The target is a putative pre-16S rRNA nuclease from Chloroflexota.

Target sequence: MNQMSKSIIALDVGTKRIGIAISDTSQNFAFPRGSIERKNCINSIISLANTEDVEMILVGMPYLPSGEIGTQAKDIEQFTQELSENINIQIKTVDERMSTKEAIKKSEELPHVSKKIRRDKGALDSYAATVILQNYLDHIKS

Starting minibinder sequence: SLSEEEKYRLYFLLILMNLKMKNKEKANEIFKKYGMKGMSFEEAEAIVDAMSEEKFEKLKKAFKELMQ

Every structure here is computed, so each effect on binding is a prediction and not a measurement.

Carrying I47->K, the binder forms a predicted interaction with the target that is far weaker than that of the starting design, which remains the incumbent. I47, in the binder's third helix, only grazes the target's Y127, yet with lysine there the binder cannot be placed reliably. The likely problem is a charge in a spot that suits a hydrophobic side chain.

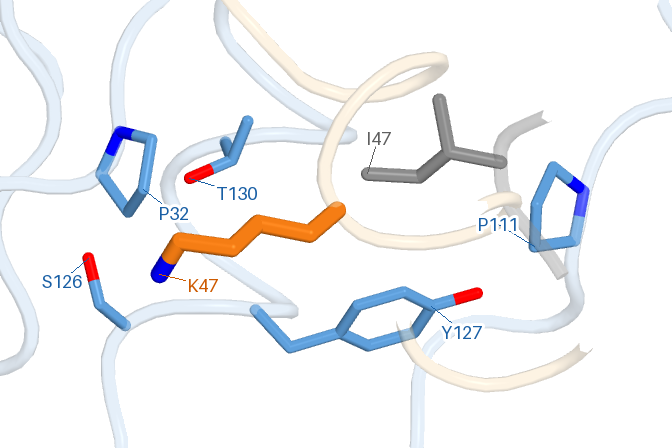
I47->K on the earlier design's pose, with the old side chain gray, the new one orange, and target residues including Y127 and T130 blue. Throughout, dashed lines are the polar contacts of just the one model drawn; the text counts only contacts that most of the models share.

The next trial pairs Y8->E with K58->E, and the predicted outcome is a large loss of affinity. Y8, in the binder's first helix, rests on the target's P32 and hydrogen bonds to its backbone, while K58, in the fourth helix, just brushes the target's K141. The variant has no dependable pose. Losing the contact between aromatic ring and proline is a plausible cause, though the two changes cannot be separated.

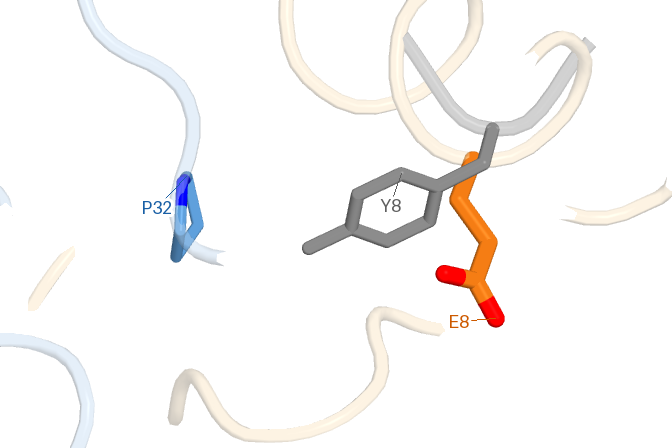
Y8->E on the earlier design's pose, beside the target's P32.

In the E43->W variant, predicted recognition of the target is far poorer than in the incumbent. From the third helix, the binder's E43 forms a salt bridge with the target's R118 and lies against its Y127. Tryptophan cannot form that bridge and may be too bulky here, but the modeled complex is too uncertain to tell.

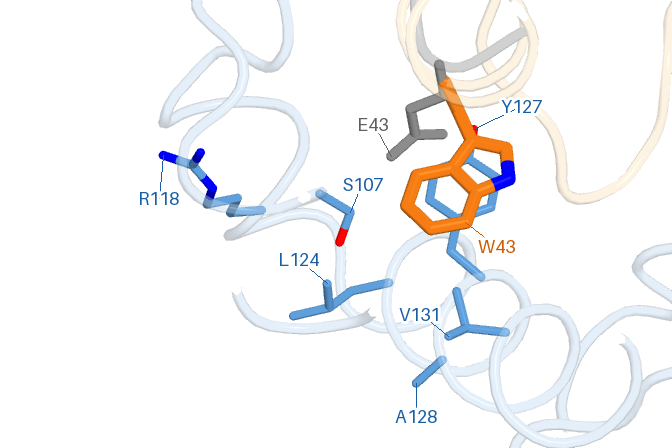
E43->W among the target's R118, L124 and Y127.

E43->G is worth a look, because it impairs predicted binding, though less severely than tryptophan. Glycine gives up the salt bridge and hardly reaches the target's Y127, and the binder's K55 also loses contact with the target's F29. Position 43 seems to benefit from a flexible side chain long enough to lie along the tyrosine ring.

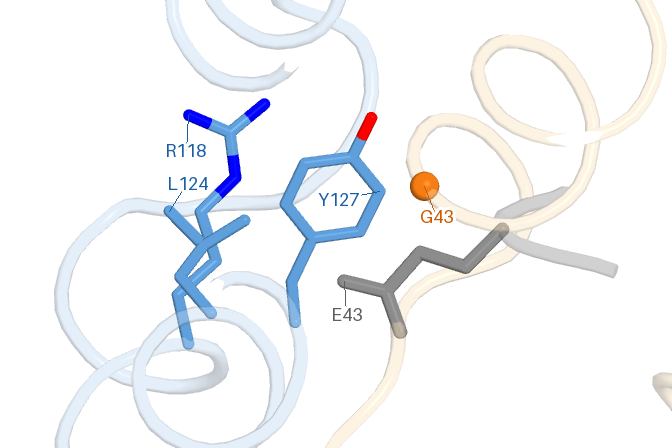
E43->G with the target's R118, L124 and Y127.

Under L13->V and E65->D, the interface is expected to become weaker. L13, in the binder's first helix, touches the target's F29 and F31, whereas the shorter valine reaches only F31. In the fourth helix, aspartate at 65 still leaves a negative charge near the target's D24. Both new residues are also poorer helix formers, so either could contribute to the loss.

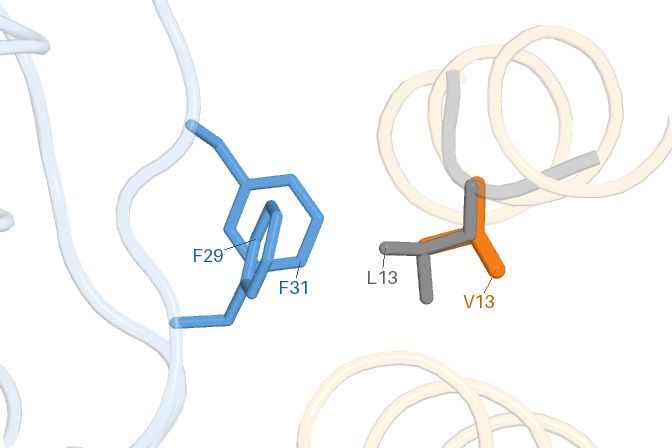
L13->V beside the target's F29 and F31.

The modeled grip of the G38->K variant loosens sharply. G38 sits in a binder loop whose backbone hydrogen bonds to the backbone of the target's S126 and Y127. With lysine, no convincing bound arrangement emerges. Such a close approach probably depends on glycine's small size or its unusual backbone freedom.

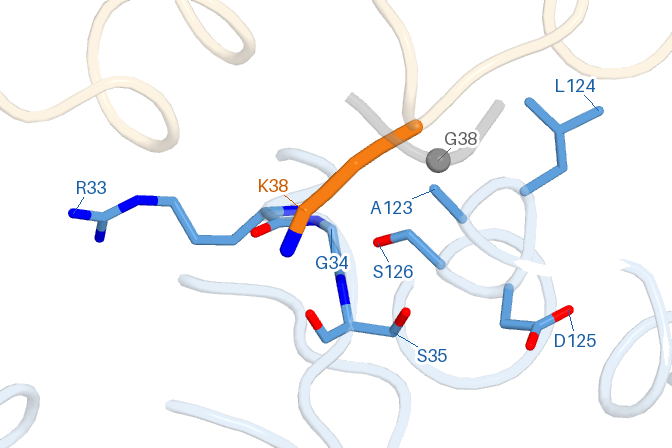
G38->K on the earlier design's pose, near the target's G34, D125 and S126.

Carrying K55->D, the binder is predicted to interact far more weakly than the incumbent. K55, in the fourth helix, forms a salt bridge with the target's D138, leans on its F29 and hydrogen bonds to the backbone of its N28. The variant's placement is uncertain, but a short acidic side chain would presumably forfeit these contacts and repel D138.

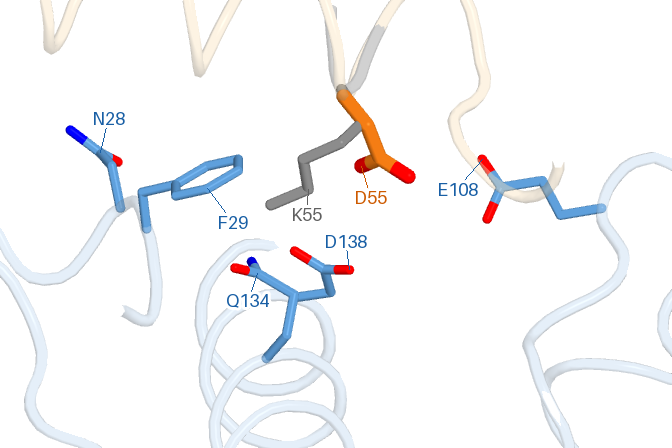
K55->D on the earlier design's pose, with the target's N28, F29 and D138.

For F12->Y, the predicted outcome is a gain of affinity, and this variant becomes the incumbent. In the binder's first helix, both the old ring and the new one lie against the target's F31 and P32. Tyrosine preserves that aromatic packing, but its hydroxyl shows no new hydrogen bond to the target, so the contacts do not explain the gain.

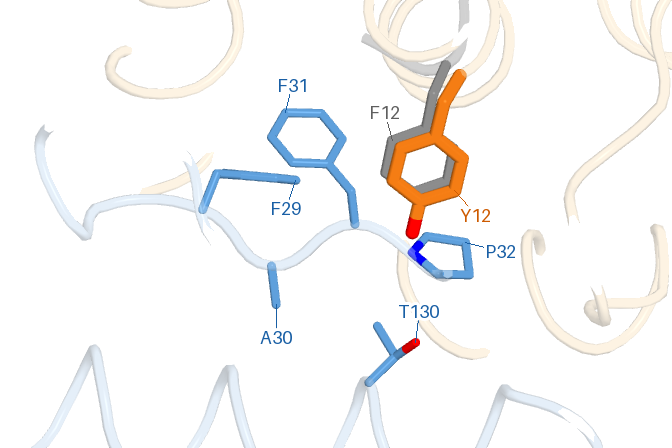
F12->Y with the target's F31 and P32.

In the variant with L13->M and K55->R, predicted recognition is greatly improved, and both changes are carried forward. The binder's M13 keeps contact with the target's F31 but not F29. R55 retains the salt bridge to the target's D138 and trades F29 for packing against Q134 and a hydrogen bond to N135, as suits arginine's broad, polar tip. Elsewhere, the binder's A46 now meets the target's Y127, and its K58 engages the target's N28 and D138. This richer network may explain the gain, but neither change is tested alone.

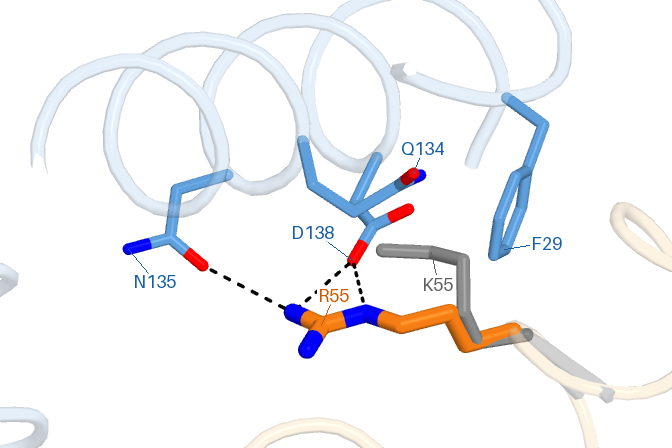
K55->R, with the old binder laid onto the new pose, near the target's F29, Q134, N135 and D138.

I47->S deserves a look, because it severely impairs predicted binding. In the incumbent, the binder's I47 sits against the target's Y127, while the serine variant finds no reliable pose. A small polar residue and a long charged one have now both fared badly here, which suggests that the position needs nonpolar bulk.

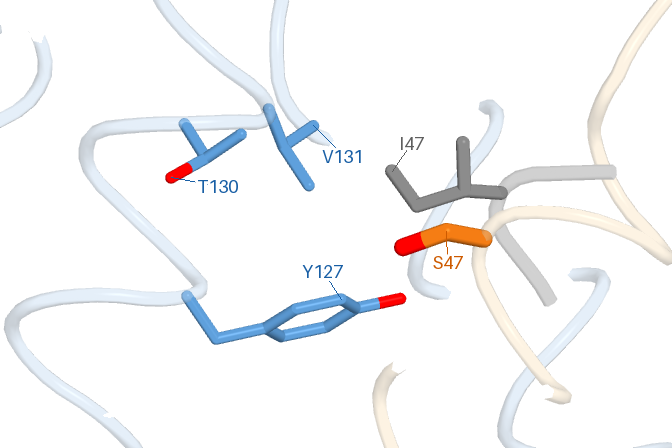
I47->S beside the target's Y127, T130 and V131.

Under R9->K and E42->Q, the interface is expected to become neither stronger nor weaker, so the incumbent stays. Lysine at binder position 9, in the first helix, still rests on the target's F31. It loses a salt bridge to the target's E52 but also escapes the like charge of its R33, and these effects may cancel. Binder position 42, in the third helix, only skims the target's L110 with either side chain.

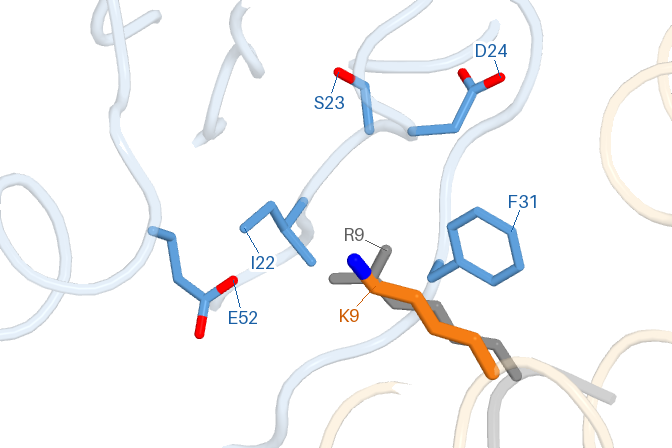
R9->K near the target's F31 and E52.

With Y12->S and I47->Y, the binder's predicted grip loosens. Serine at 12 loses the ring's packing against the target's F31 and P32, keeping only a faint touch on F31. Tyrosine at 47 spreads across the target's F29, Y127 and T130, while the binder's A46 leaves Y127. The broader contact at 47 may fail to repay the missing ring at 12, although the tyrosine could carry a cost of its own.

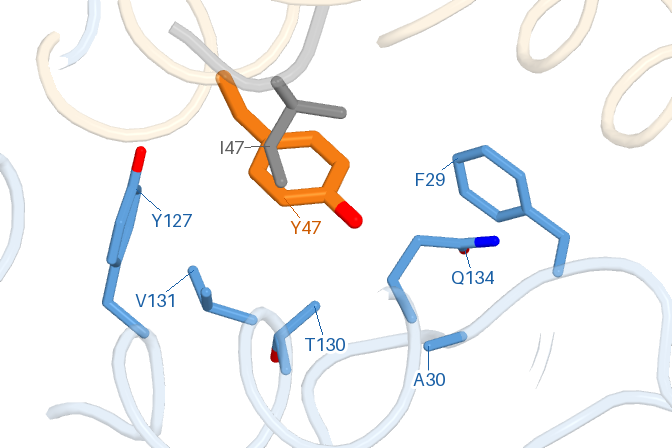
I47->Y among the target's F29, Y127 and T130.

Carrying E5->K and E43->R, the binder forms a predicted interaction that roughly matches the incumbent's, and neither change is kept. In the first helix, position 5 switches its salt bridge from the target's R33 to its E52, so either charge finds a partner. The binder's E43 no longer bridges to the target's R118 in the incumbent, and arginine preserves its contact with the target's Y127 while adding I117. Any benefit may be offset by the binder's Y8 losing its hydrogen bond.

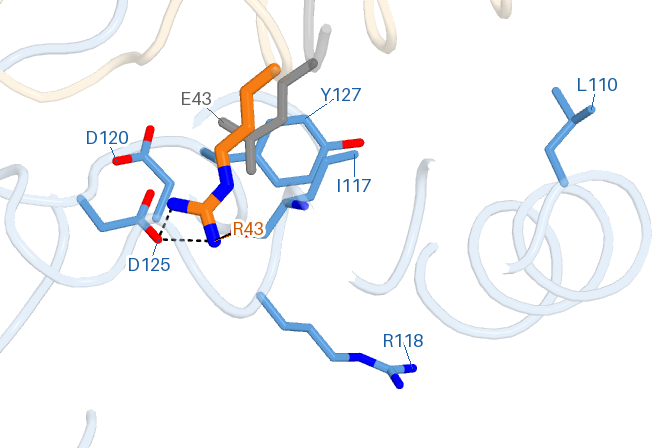
E43->R with the target's I117, R118 and Y127.

For K64->L, the prediction is essentially no change in affinity, and the incumbent stands. Neither side chain makes steady contact with the target from this spot in the fourth helix, which is probably why the added hydrophobic surface earns nothing.

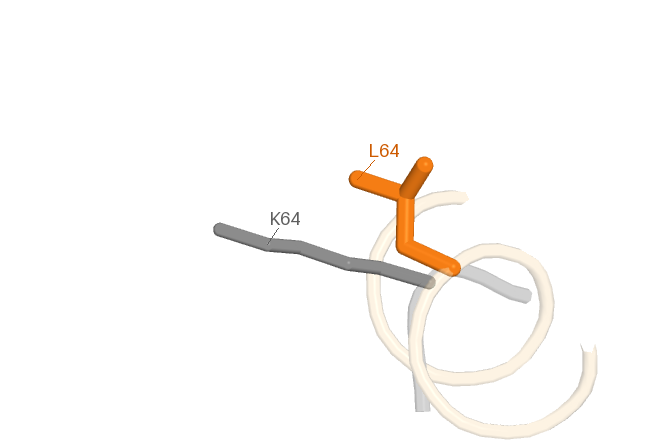
K64->L, with no target residue close enough to be drawn.

In the K37->N variant, computed recognition is about equal to the incumbent's, so lysine stays. Asparagine in this binder loop still touches the target's R33, now without a like charge, and the loop gains backbone hydrogen bonds to the target's G34 and S126. However, the binder's Y8 again loses its hydrogen bond to the target's P32, perhaps canceling the local gains.

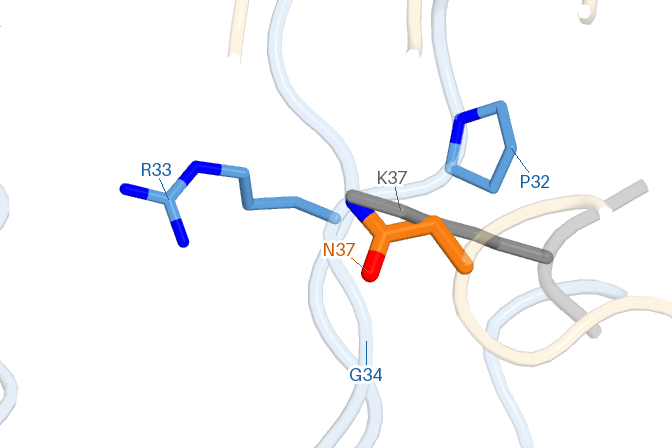
K37->N beside the target's P32, R33 and G34.

R55->E is worth a look, because it greatly impairs predicted binding. The binder's R55 engages the target's Q134, N135 and D138, and with glutamate the complex cannot be modeled with confidence. This echoes the earlier aspartate and supports the inference that position 55 needs a positive charge opposite the target's D138.

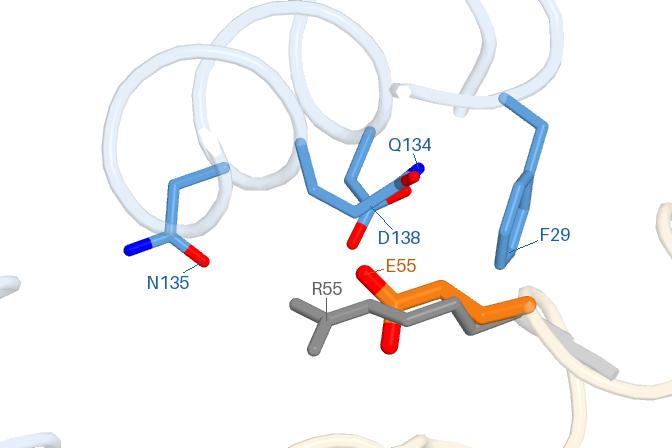
R55->E on the earlier design's pose, near the target's Q134, N135 and D138.

Under K37->E and K58->T, the interface is predicted to weaken. The binder's E37 stays against the target's R33 and gains a backbone hydrogen bond to its G34. T58 still touches the target's N28, but loses lysine's salt bridge to D138 and hydrogen bond to the L137 backbone. Since position 37 tolerated asparagine, the loss at 58 is the likelier cause, though it is not isolated.

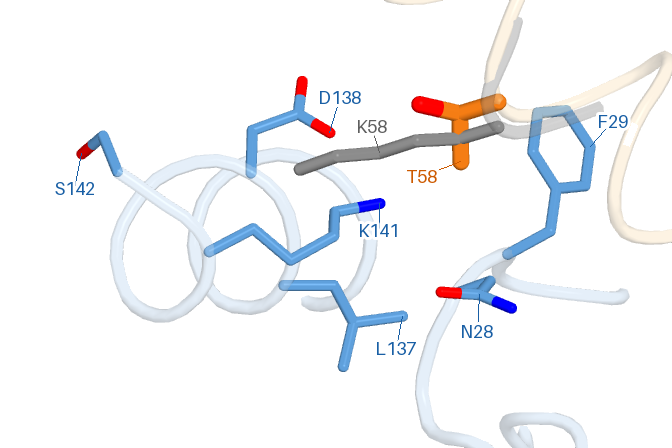
K58->T with the target's N28, L137 and D138.

With M13->F and R55->I, the modeled grip loosens drastically, leaving no trustworthy pose. Isoleucine cannot reproduce arginine's hydrogen bond to the target's N135 or salt bridge to its D138. A rigid phenylalanine may also fit less easily than methionine against the target's F31, so the blame cannot be assigned to one change.

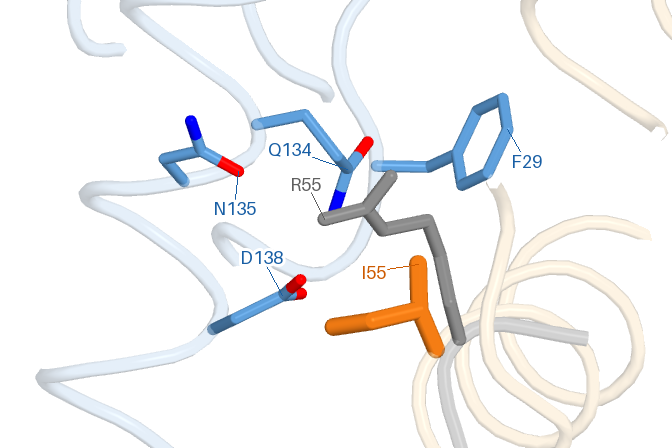
R55->I on the earlier design's pose, near the target's Q134, N135 and D138.

The best design overall carries F12->Y, L13->M and K55->R. It is predicted to bind far better than the starting design, and its interface is modeled with confidence.

Final sequence: SLSEEEKYRLYYMLILMNLKMKNKEKANEIFKKYGMKGMSFEEAEAIVDAMSEERFEKLKKAFKELMQ

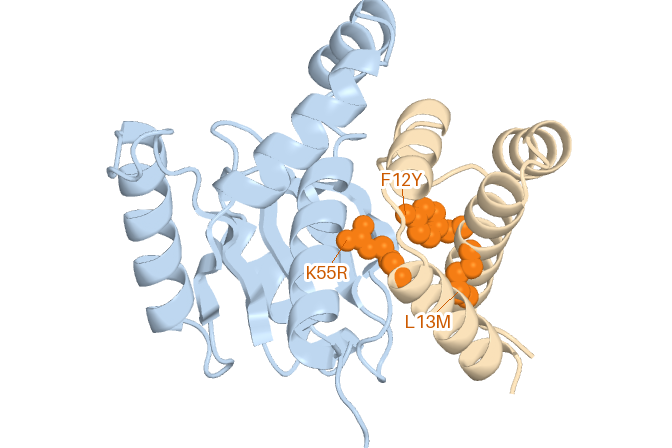
The whole final complex, with the target pale blue, the binder pale orange, and the side chains that differ from the start as orange spheres.

Against this target, the predictions favor a binder that covers the target's F29, F31 and P32 with aromatic and nonpolar side chains. Tyrosines at binder positions 8 and 12 and methionine at 13 do this, alongside L16, M51 and L59. Around the target's S126 and Y127, the preference is for glycine at binder position 38, a hydrophobic residue such as isoleucine at 47, and a long, flexible side chain at 43. Opposite the target's D138, the predictions favor positive charge, with arginine at binder position 55 and probably lysine at 58.

Binder positions 5, 9, 37, 42 and 64 appear more forgiving. The predictions argue against acidic residues at 55, lysine or serine at 47, a large side chain at 38, and either tryptophan or glycine at 43. With less certainty, because the evidence comes from paired changes, they also discourage removing the rings at 8 and 12.